Nanobody variants against PqqD

The target is pyrroloquinoline quinone biosynthesis protein PqqD from Alphaproteobacteria.

Target sequence: MIGATSQPRLARGVRLQADRVRGGFNLLAPEHVLRVNASSVAILDLCDGQRSLDQIVDQLATNYAIDRDRIERDARALLDDLVARRMVEA

Starting nanobody, numbered sequentially along the chain: QVQLQESGGGLVQAGGSLRLSCTTSGFSIIFHPLSWFRQAPGEEREFVGAIIAAFDYTDYADSVKGRFTISRDNAKNTFYLQMNSLKTEDTAVYYCAKKKKDALTFKTEDMEYWGQGTQVTVSS

Predicted starting complex, target first:
Amino acid sequence: MIGATSQPRLARGVRLQADRVRGGFNLLAPEHVLRVNASSVAILDLCDGQRSLDQIVDQLATNYAIDRDRIERDARALLDDLVARRMVEA
Amino acid sequence: QVQLQESGGGLVQAGGSLRLSCTTSGFSIIFHPLSWFRQAPGEEREFVGAIIAAFDYTDYADSVKGRFTISRDNAKNTFYLQMNSLKTEDTAVYYCAKKKKDALTFKTEDMEYWGQGTQVTVSS
Repeated sequence: MIGATSQPRLARGVRLQADRVRGGFNLLAPEHVLRVNASSVAILDLCDGQRSLDQIVDQLATNYAIDRDRIERDARALLDDLVARRMVEA
Repeated sequence: QVQLQESGGGLVQAGGSLRLSCTTSGFSIIFHPLSWFRQAPGEEREFVGAIIAAFDYTDYADSVKGRFTISRDNAKNTFYLQMNSLKTEDTAVYYCAKKKKDALTFKTEDMEYWGQGTQVTVSS
């Protein structure tokens, strides 16, 4: 489970890419592709291995003017899932 | 190079409907919160509603909830205001606006770019 002080980043060999053919976004890993939505892209763009989860949530709440508790729930859900998939390291 | 342009205003009878468009360039409407404001003669600009497309979130002023709907077409970099059940008090110039990145709200001072406005006149 990711914590408030965790510093998430994409795992080695994993990258985000817009899908110009189908639209939307893909998270590309060495052996598979995971489709992700725009909120996932917004969260993952801040996952630089230097920002804590708390800092990521604060930045998103400011950038998007959305309730911080909603942003935190969405970010935790996404990042916990991607850590379990070995696509994010924290 | 950031531009916003409203269109679709006009004269409509009370109870009628009208759809406004805001065509944008120079930024992604997916990742940048956008809003509609309106200004009646002699009044300050007031918030109408906002869209935060990345999070599928919309918000509306109490005076328009249930009557107005904001939507978007990402391919056209355009967002819309569908206005139904129009009332004479909806008469105003309508503006679309782009929120400042570091602003916490959708107040007028928190908007960094504005369109030129489009007139909506609701007759009784």

All structures and effects on binding here are computed predictions, not measurements.

Q: With the starting nanobody as the reference, what does F55M+Y57W do in CDR2?

A: It is predicted to weaken binding greatly. Binder Phe55 lies against target Ser39, Ala42, Tyr64, Ile66 and Ile71, a largely hydrophobic patch suited to an aromatic ring, while binder Tyr57 grazes target Arg70. The mutant cannot be placed reliably, and neither edit can be blamed alone.

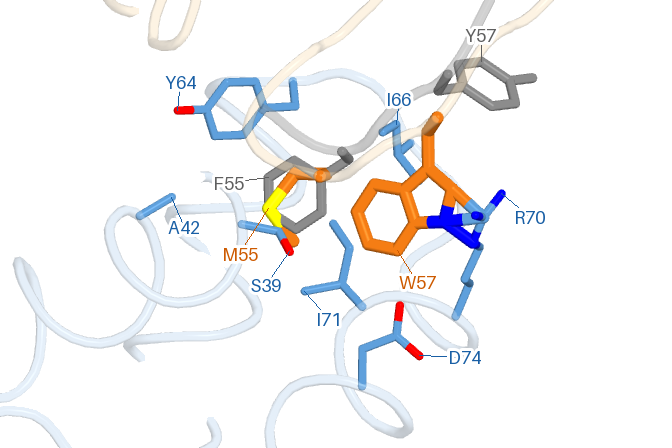
F55M+Y57W near target Ala42, Tyr64, Ile66 and Arg70, with old side chains gray, new ones orange and target residues blue. Only one of the repeated predictions is pictured each time, with dashes for its possible hydrogen bonds; the description keeps to bonds found in a majority of the models.

Q: How does Y57F+K99R fare?

A: It comes out far behind in the prediction, with no dependable docking. Binder Lys99, in CDR3, hydrogen bonds to the backbone of target Thr62 and Asn63 and rests against Ala65. Arginine keeps the charge but may fit poorly, though removing the hydroxyl of binder Tyr57 could also matter.

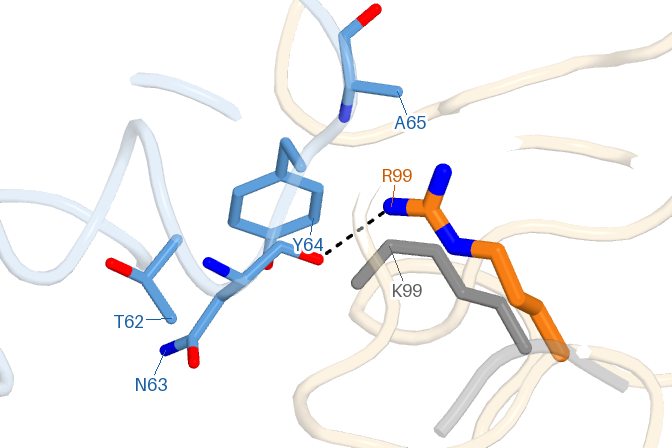
K99R beside target Thr62, Asn63 and Ala65.

Q: What about K99L alone?

A: Predicted affinity decreases sharply, and the binding mode becomes uncertain. Binder Lys99 meets the end of a target helix, where exposed backbone carbonyls typically welcome a positive hydrogen bond donor. Leucine offers neither charge nor donor, which probably explains the loss.

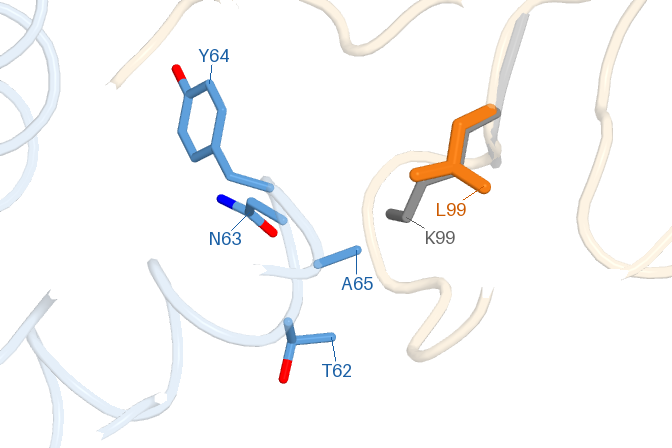
K99L laid onto the reference pose, by target Thr62, Asn63 and Ala65.

Q: What happens with the smaller ring of Y57H?

A: This mutant falls far behind in the prediction and has no trustworthy placement. Binder Tyr57 only brushes target Arg70, so its contacts do not explain so large an effect.

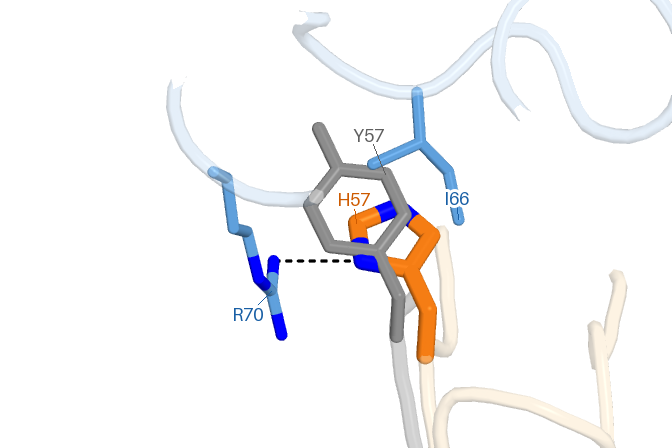
Y57H near target Ile66 and Arg70.

Q: How does K99I compare with the reference?

A: It is predicted to weaken binding severely, leaving no convincing complex. Like leucine, isoleucine cannot replace the lysine's hydrogen bonds to the target backbone, and hydrophobic bulk apparently does not compensate.

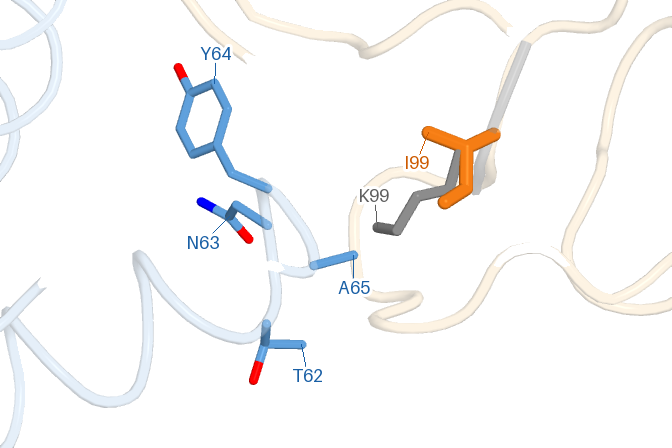
K99I overlaid on the reference pose, with target Thr62, Asn63 and Ala65.

Q: What does I52T do in CDR2?

A: Predicted affinity decreases steeply. Binder Ile52 nestles against target Tyr64 and Ile66, whereas the mutant finds no reliable position. Threonine is smaller and carries a hydroxyl, which likely suits this nonpolar surface poorly.

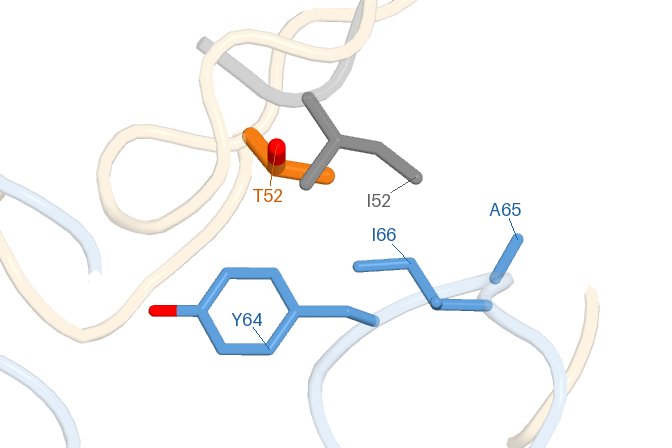
I52T beside target Tyr64, Ala65 and Ile66.

Q: And I52V+K100R?

A: The pair comes out ahead in the prediction and becomes the reference. Binder Val52 keeps the contacts with target Tyr64 and Ile66, suggesting that the similarly sized threonine suffers from its polarity. Binder position 100 makes no lasting target contact as lysine or arginine. Elsewhere, binder Tyr57 settles against target Ile66, and binder Phe31 loses its backbone hydrogen bond to target Tyr64. The gain cannot be assigned to either edit alone.

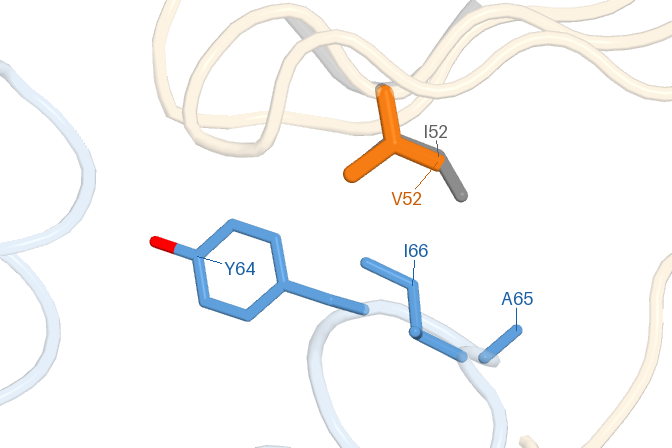
I52V beside target Tyr64, Ala65 and Ile66.

Q: What is the effect of F55K?

A: Binding is predicted to weaken greatly, and the mutant's placement is unresolved. The ring of binder Phe55 spans target Ser39, Ala42, Tyr64, Ile66 and Ile71. A flexible, charged lysine probably covers that patch poorly and is costly to bury.

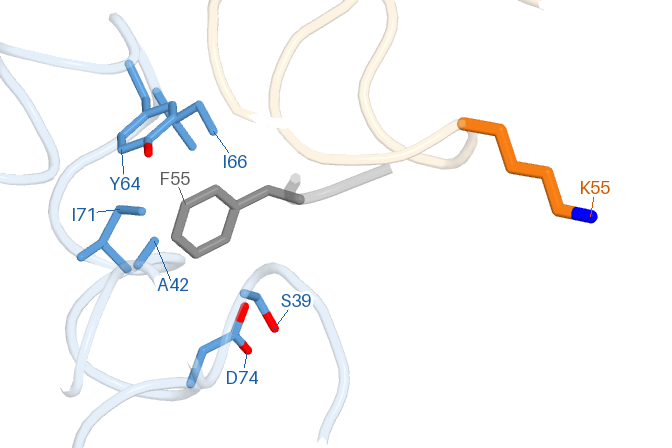
F55K laid onto the reference pose, among target Ala42, Tyr64, Ile66 and Ile71.

Q: Where does K99Y land?

A: Far behind in the prediction, without a credible docked structure. Tyrosine can donate a hydrogen bond, but it presumably lacks the charge and flexibility that suit lysine to the backbone of target Thr62 and Asn63.

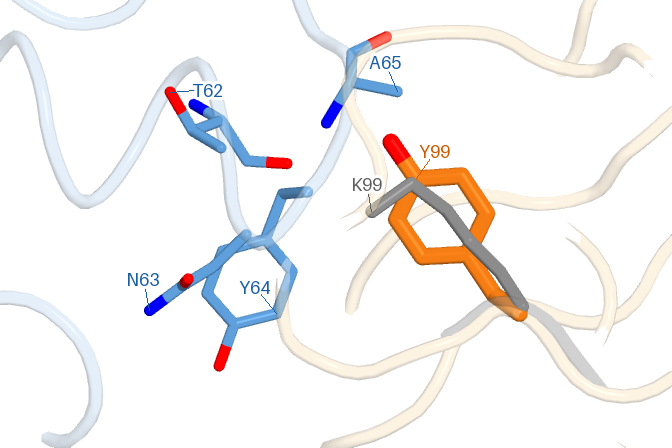
K99Y overlaid on the reference pose, near target Thr62, Asn63 and Ala65.

Q: What does F31Y do in CDR1?

A: Predicted affinity decreases by a wide margin. Binder Phe31 touches target Phe25, on a strand, and Ala38 and Val41, on a helix. Tyrosine keeps the helix contacts but loses target Phe25, perhaps because its hydroxyl is hard to accommodate among these nonpolar groups.

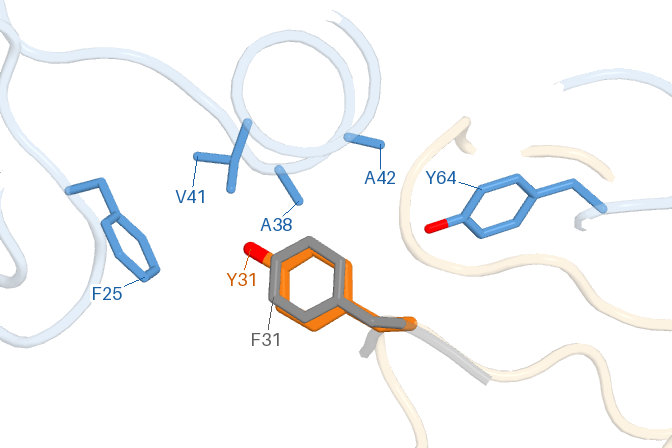
F31Y near target Phe25, Ala38 and Val41.

Q: How does A53I in CDR2 fare?

A: It is predicted to strengthen binding and joins the reference. Neither alanine nor isoleucine here touches the target consistently, but the backbone hydrogen bond from binder Phe31 to target Tyr64 returns. The larger side chain may act indirectly, by supporting the binder's loops.

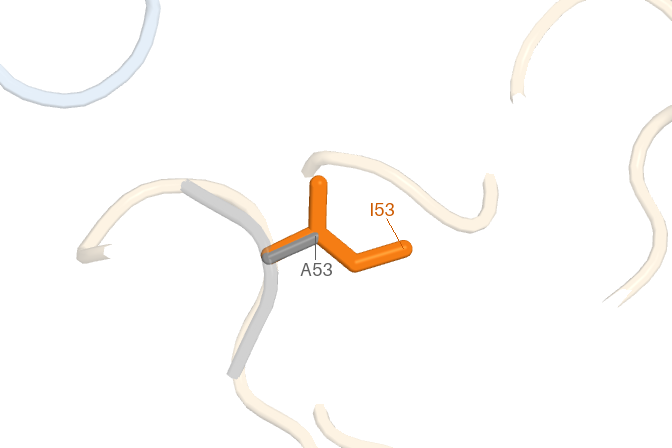
A53I, with no target residue near enough to be drawn.

Q: What about I30T in CDR1?

A: The mutant comes out behind in the prediction. Both side chains merely skim target Ala38, so the contacts offer no clear reason.

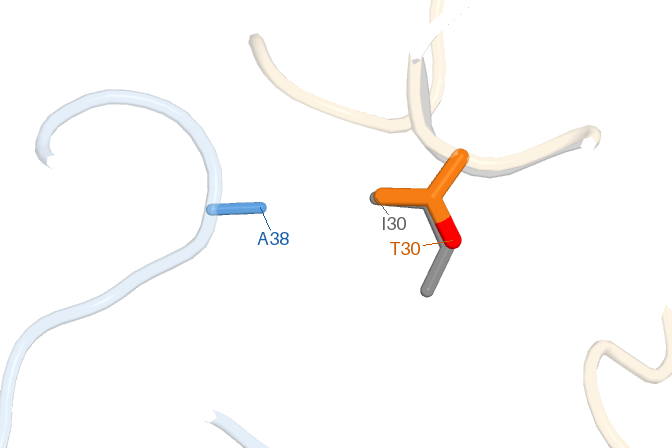
I30T next to target Ala38.

Q: What follows from V52R?

A: A large decrease in predicted affinity, with no settled binding mode. Binder Val52 fits against target Tyr64 and Ile66, where arginine is probably too long and too polar. As with threonine, the result points to a preference for a compact hydrophobic residue.

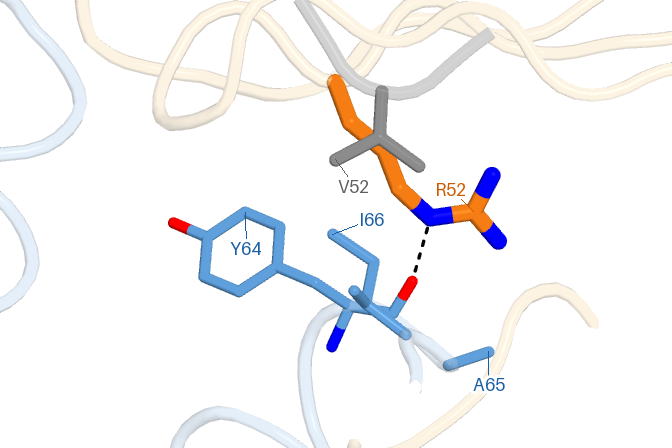
V52R beside target Tyr64, Ala65 and Ile66.

Q: How does D102H+A103L in CDR3 compare?

A: It ends up far behind in the prediction. Binder His102 keeps the aspartate's hydrogen bond to target Gln59 and also bonds to Asn63, while binder Leu103 grazes target Ala65 as well as Thr62. However, binder Lys99 loses its bonds to the backbone of target Thr62 and Asn63, and binder Phe31 loses its backbone bond to target Tyr64. These losses plausibly outweigh the local gain, though the edits' separate roles are unknown.

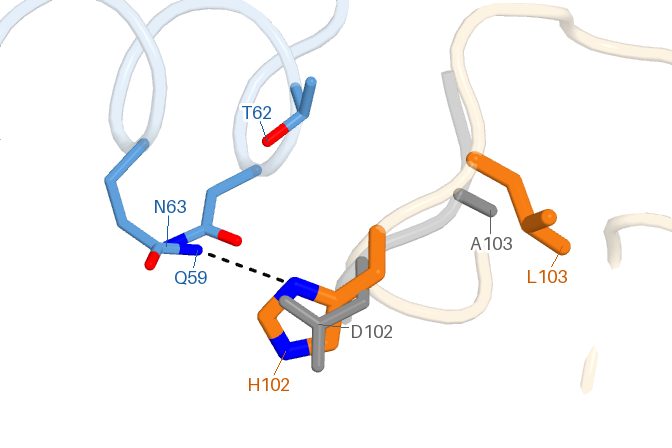
D102H+A103L near target Gln59, Thr62 and Asn63.

Q: What does F31Y do now that the reference carries Ile53?

A: It is again predicted to weaken binding, though less severely. Binder Tyr31 holds on to target Ala38 and Val41 but gives up Phe25, Ala42 and the backbone hydrogen bond to Tyr64. Losing target Phe25 in both backgrounds suggests that the hydroxyl displaces the ring.

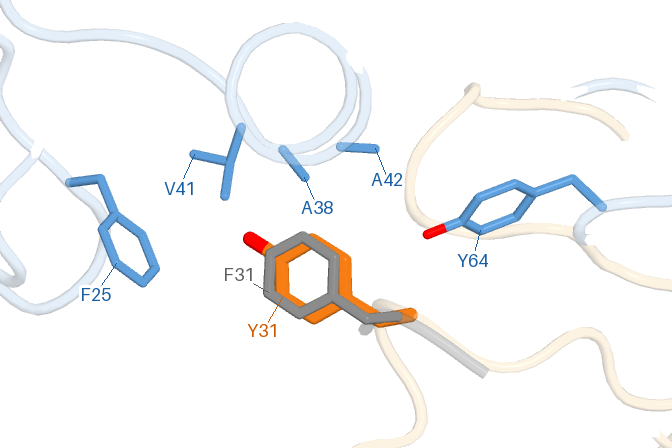
F31Y among target Phe25, Ala38, Val41, Ala42 and Tyr64.

Q: And the same exchange in CDR3, F106Y?

A: Predicted affinity decreases sharply. Either ring rests on target Ala65, so the contacts leave this unexplained. A cost of burying the hydroxyl is one possibility.

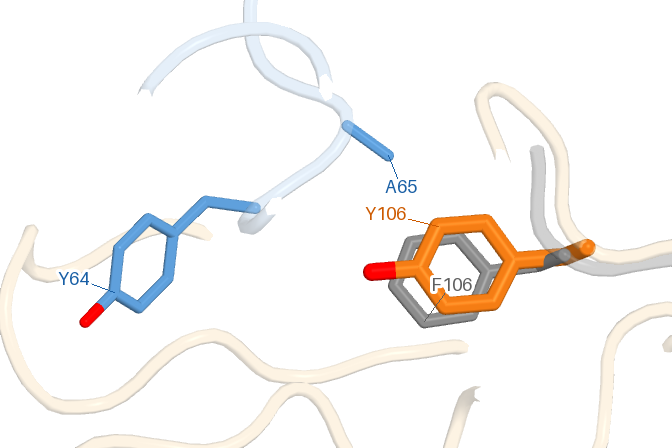
F106Y beside target Tyr64 and Ala65.

Q: What happens with L104P in CDR3?

A: Predicted affinity increases, and this mutant becomes the reference. Binder Leu104 leans on target Thr62, whereas proline only brushes Thr62 and Ala65, and binder Phe31 loses its backbone bond to target Tyr64. The contacts do not account for the gain. Proline restricts the backbone and may hold the loop in a favorable shape.

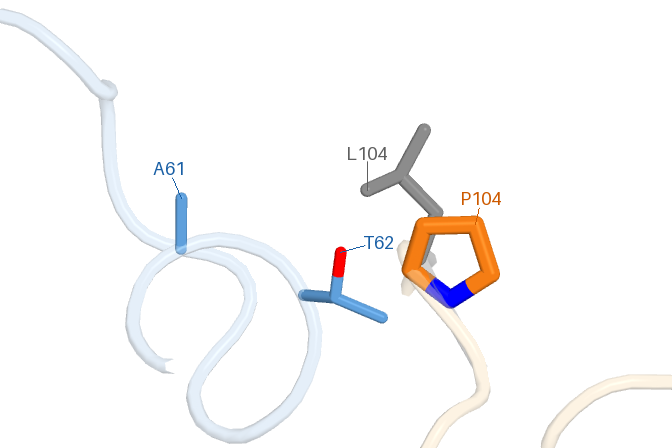
L104P near target Ala61 and Thr62.

Q: How does A103Y fare?

A: It comes out about level in the prediction and is not carried forward. Tyrosine, like alanine, hardly reaches target Thr62. Binder Pro104 now sits against that threonine and binder Phe31 regains its backbone bond to target Tyr64, with no evident net benefit.

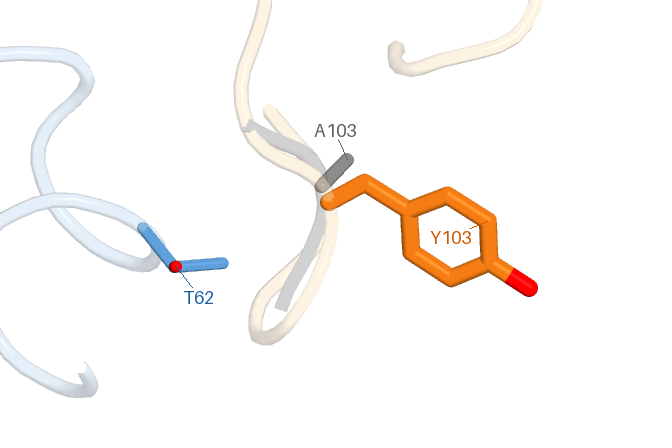
A103Y next to target Thr62.

Q: What does T105I do?

A: It is predicted to weaken binding greatly, and no reliable complex emerges. Binder Thr105 makes only glancing contact with target Ala65, too little to explain this. Its hydroxyl might help shape CDR3.

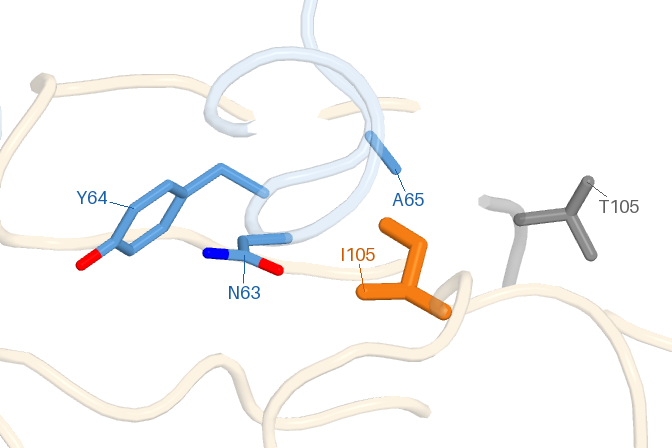
T105I near target Asn63, Tyr64 and Ala65.

The best design overall carries I52V+A53I+K100R+L104P. It comes out far ahead of the start in the prediction, with a confidently modelled interface.

Final sequence: QVQLQESGGGLVQAGGSLRLSCTTSGFSIIFHPLSWFRQAPGEEREFVGAIVIAFDYTDYADSVKGRFTISRDNAKNTFYLQMNSLKTEDTAVYYCAKKRKDAPTFKTEDMEYWGQGTQVTVSS

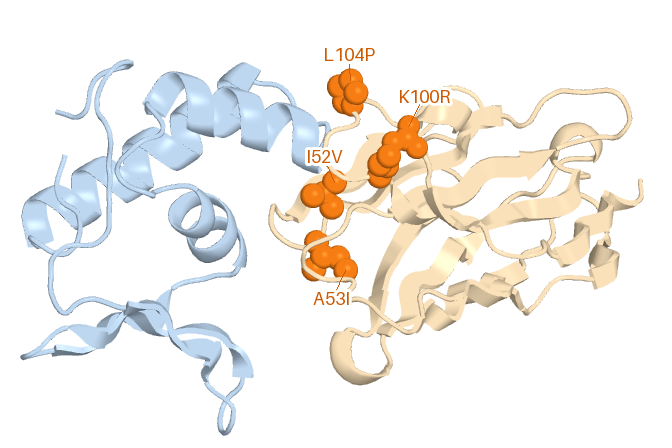
The whole final complex, with the target pale blue, the binder pale orange and side chains that differ from the start as orange spheres.

The predictions favor a binder that covers this target's hydrophobic surface with nonpolar side chains. That means phenylalanine at binder position 31 against target Phe25, Ala38 and Val41, phenylalanine at 55 among target Ala42, Tyr64, Ile66 and Ile71, and a compact residue such as valine at 52 against target Tyr64 and Ile66. Around them, binder Pro33 meets target Tyr64, binder Tyr57 meets target Ile66, and binder Ala54 bonds backbone to backbone with target Ser39.

In CDR3, they favor Lys99 for the backbone of target Thr62 and Asn63, and Phe106 against target Ala65, with binder Lys101 and Asp102 engaging target Asn63 and Gln59. Binder Ile53, Pro104 and Thr105 are preferred despite little direct contact, possibly for loop shape. The predictions argue against replacing binder Lys99, putting polar or charged residues at 52 or 55, using histidine at 57, or adding a hydroxyl to the rings at 31 and 106.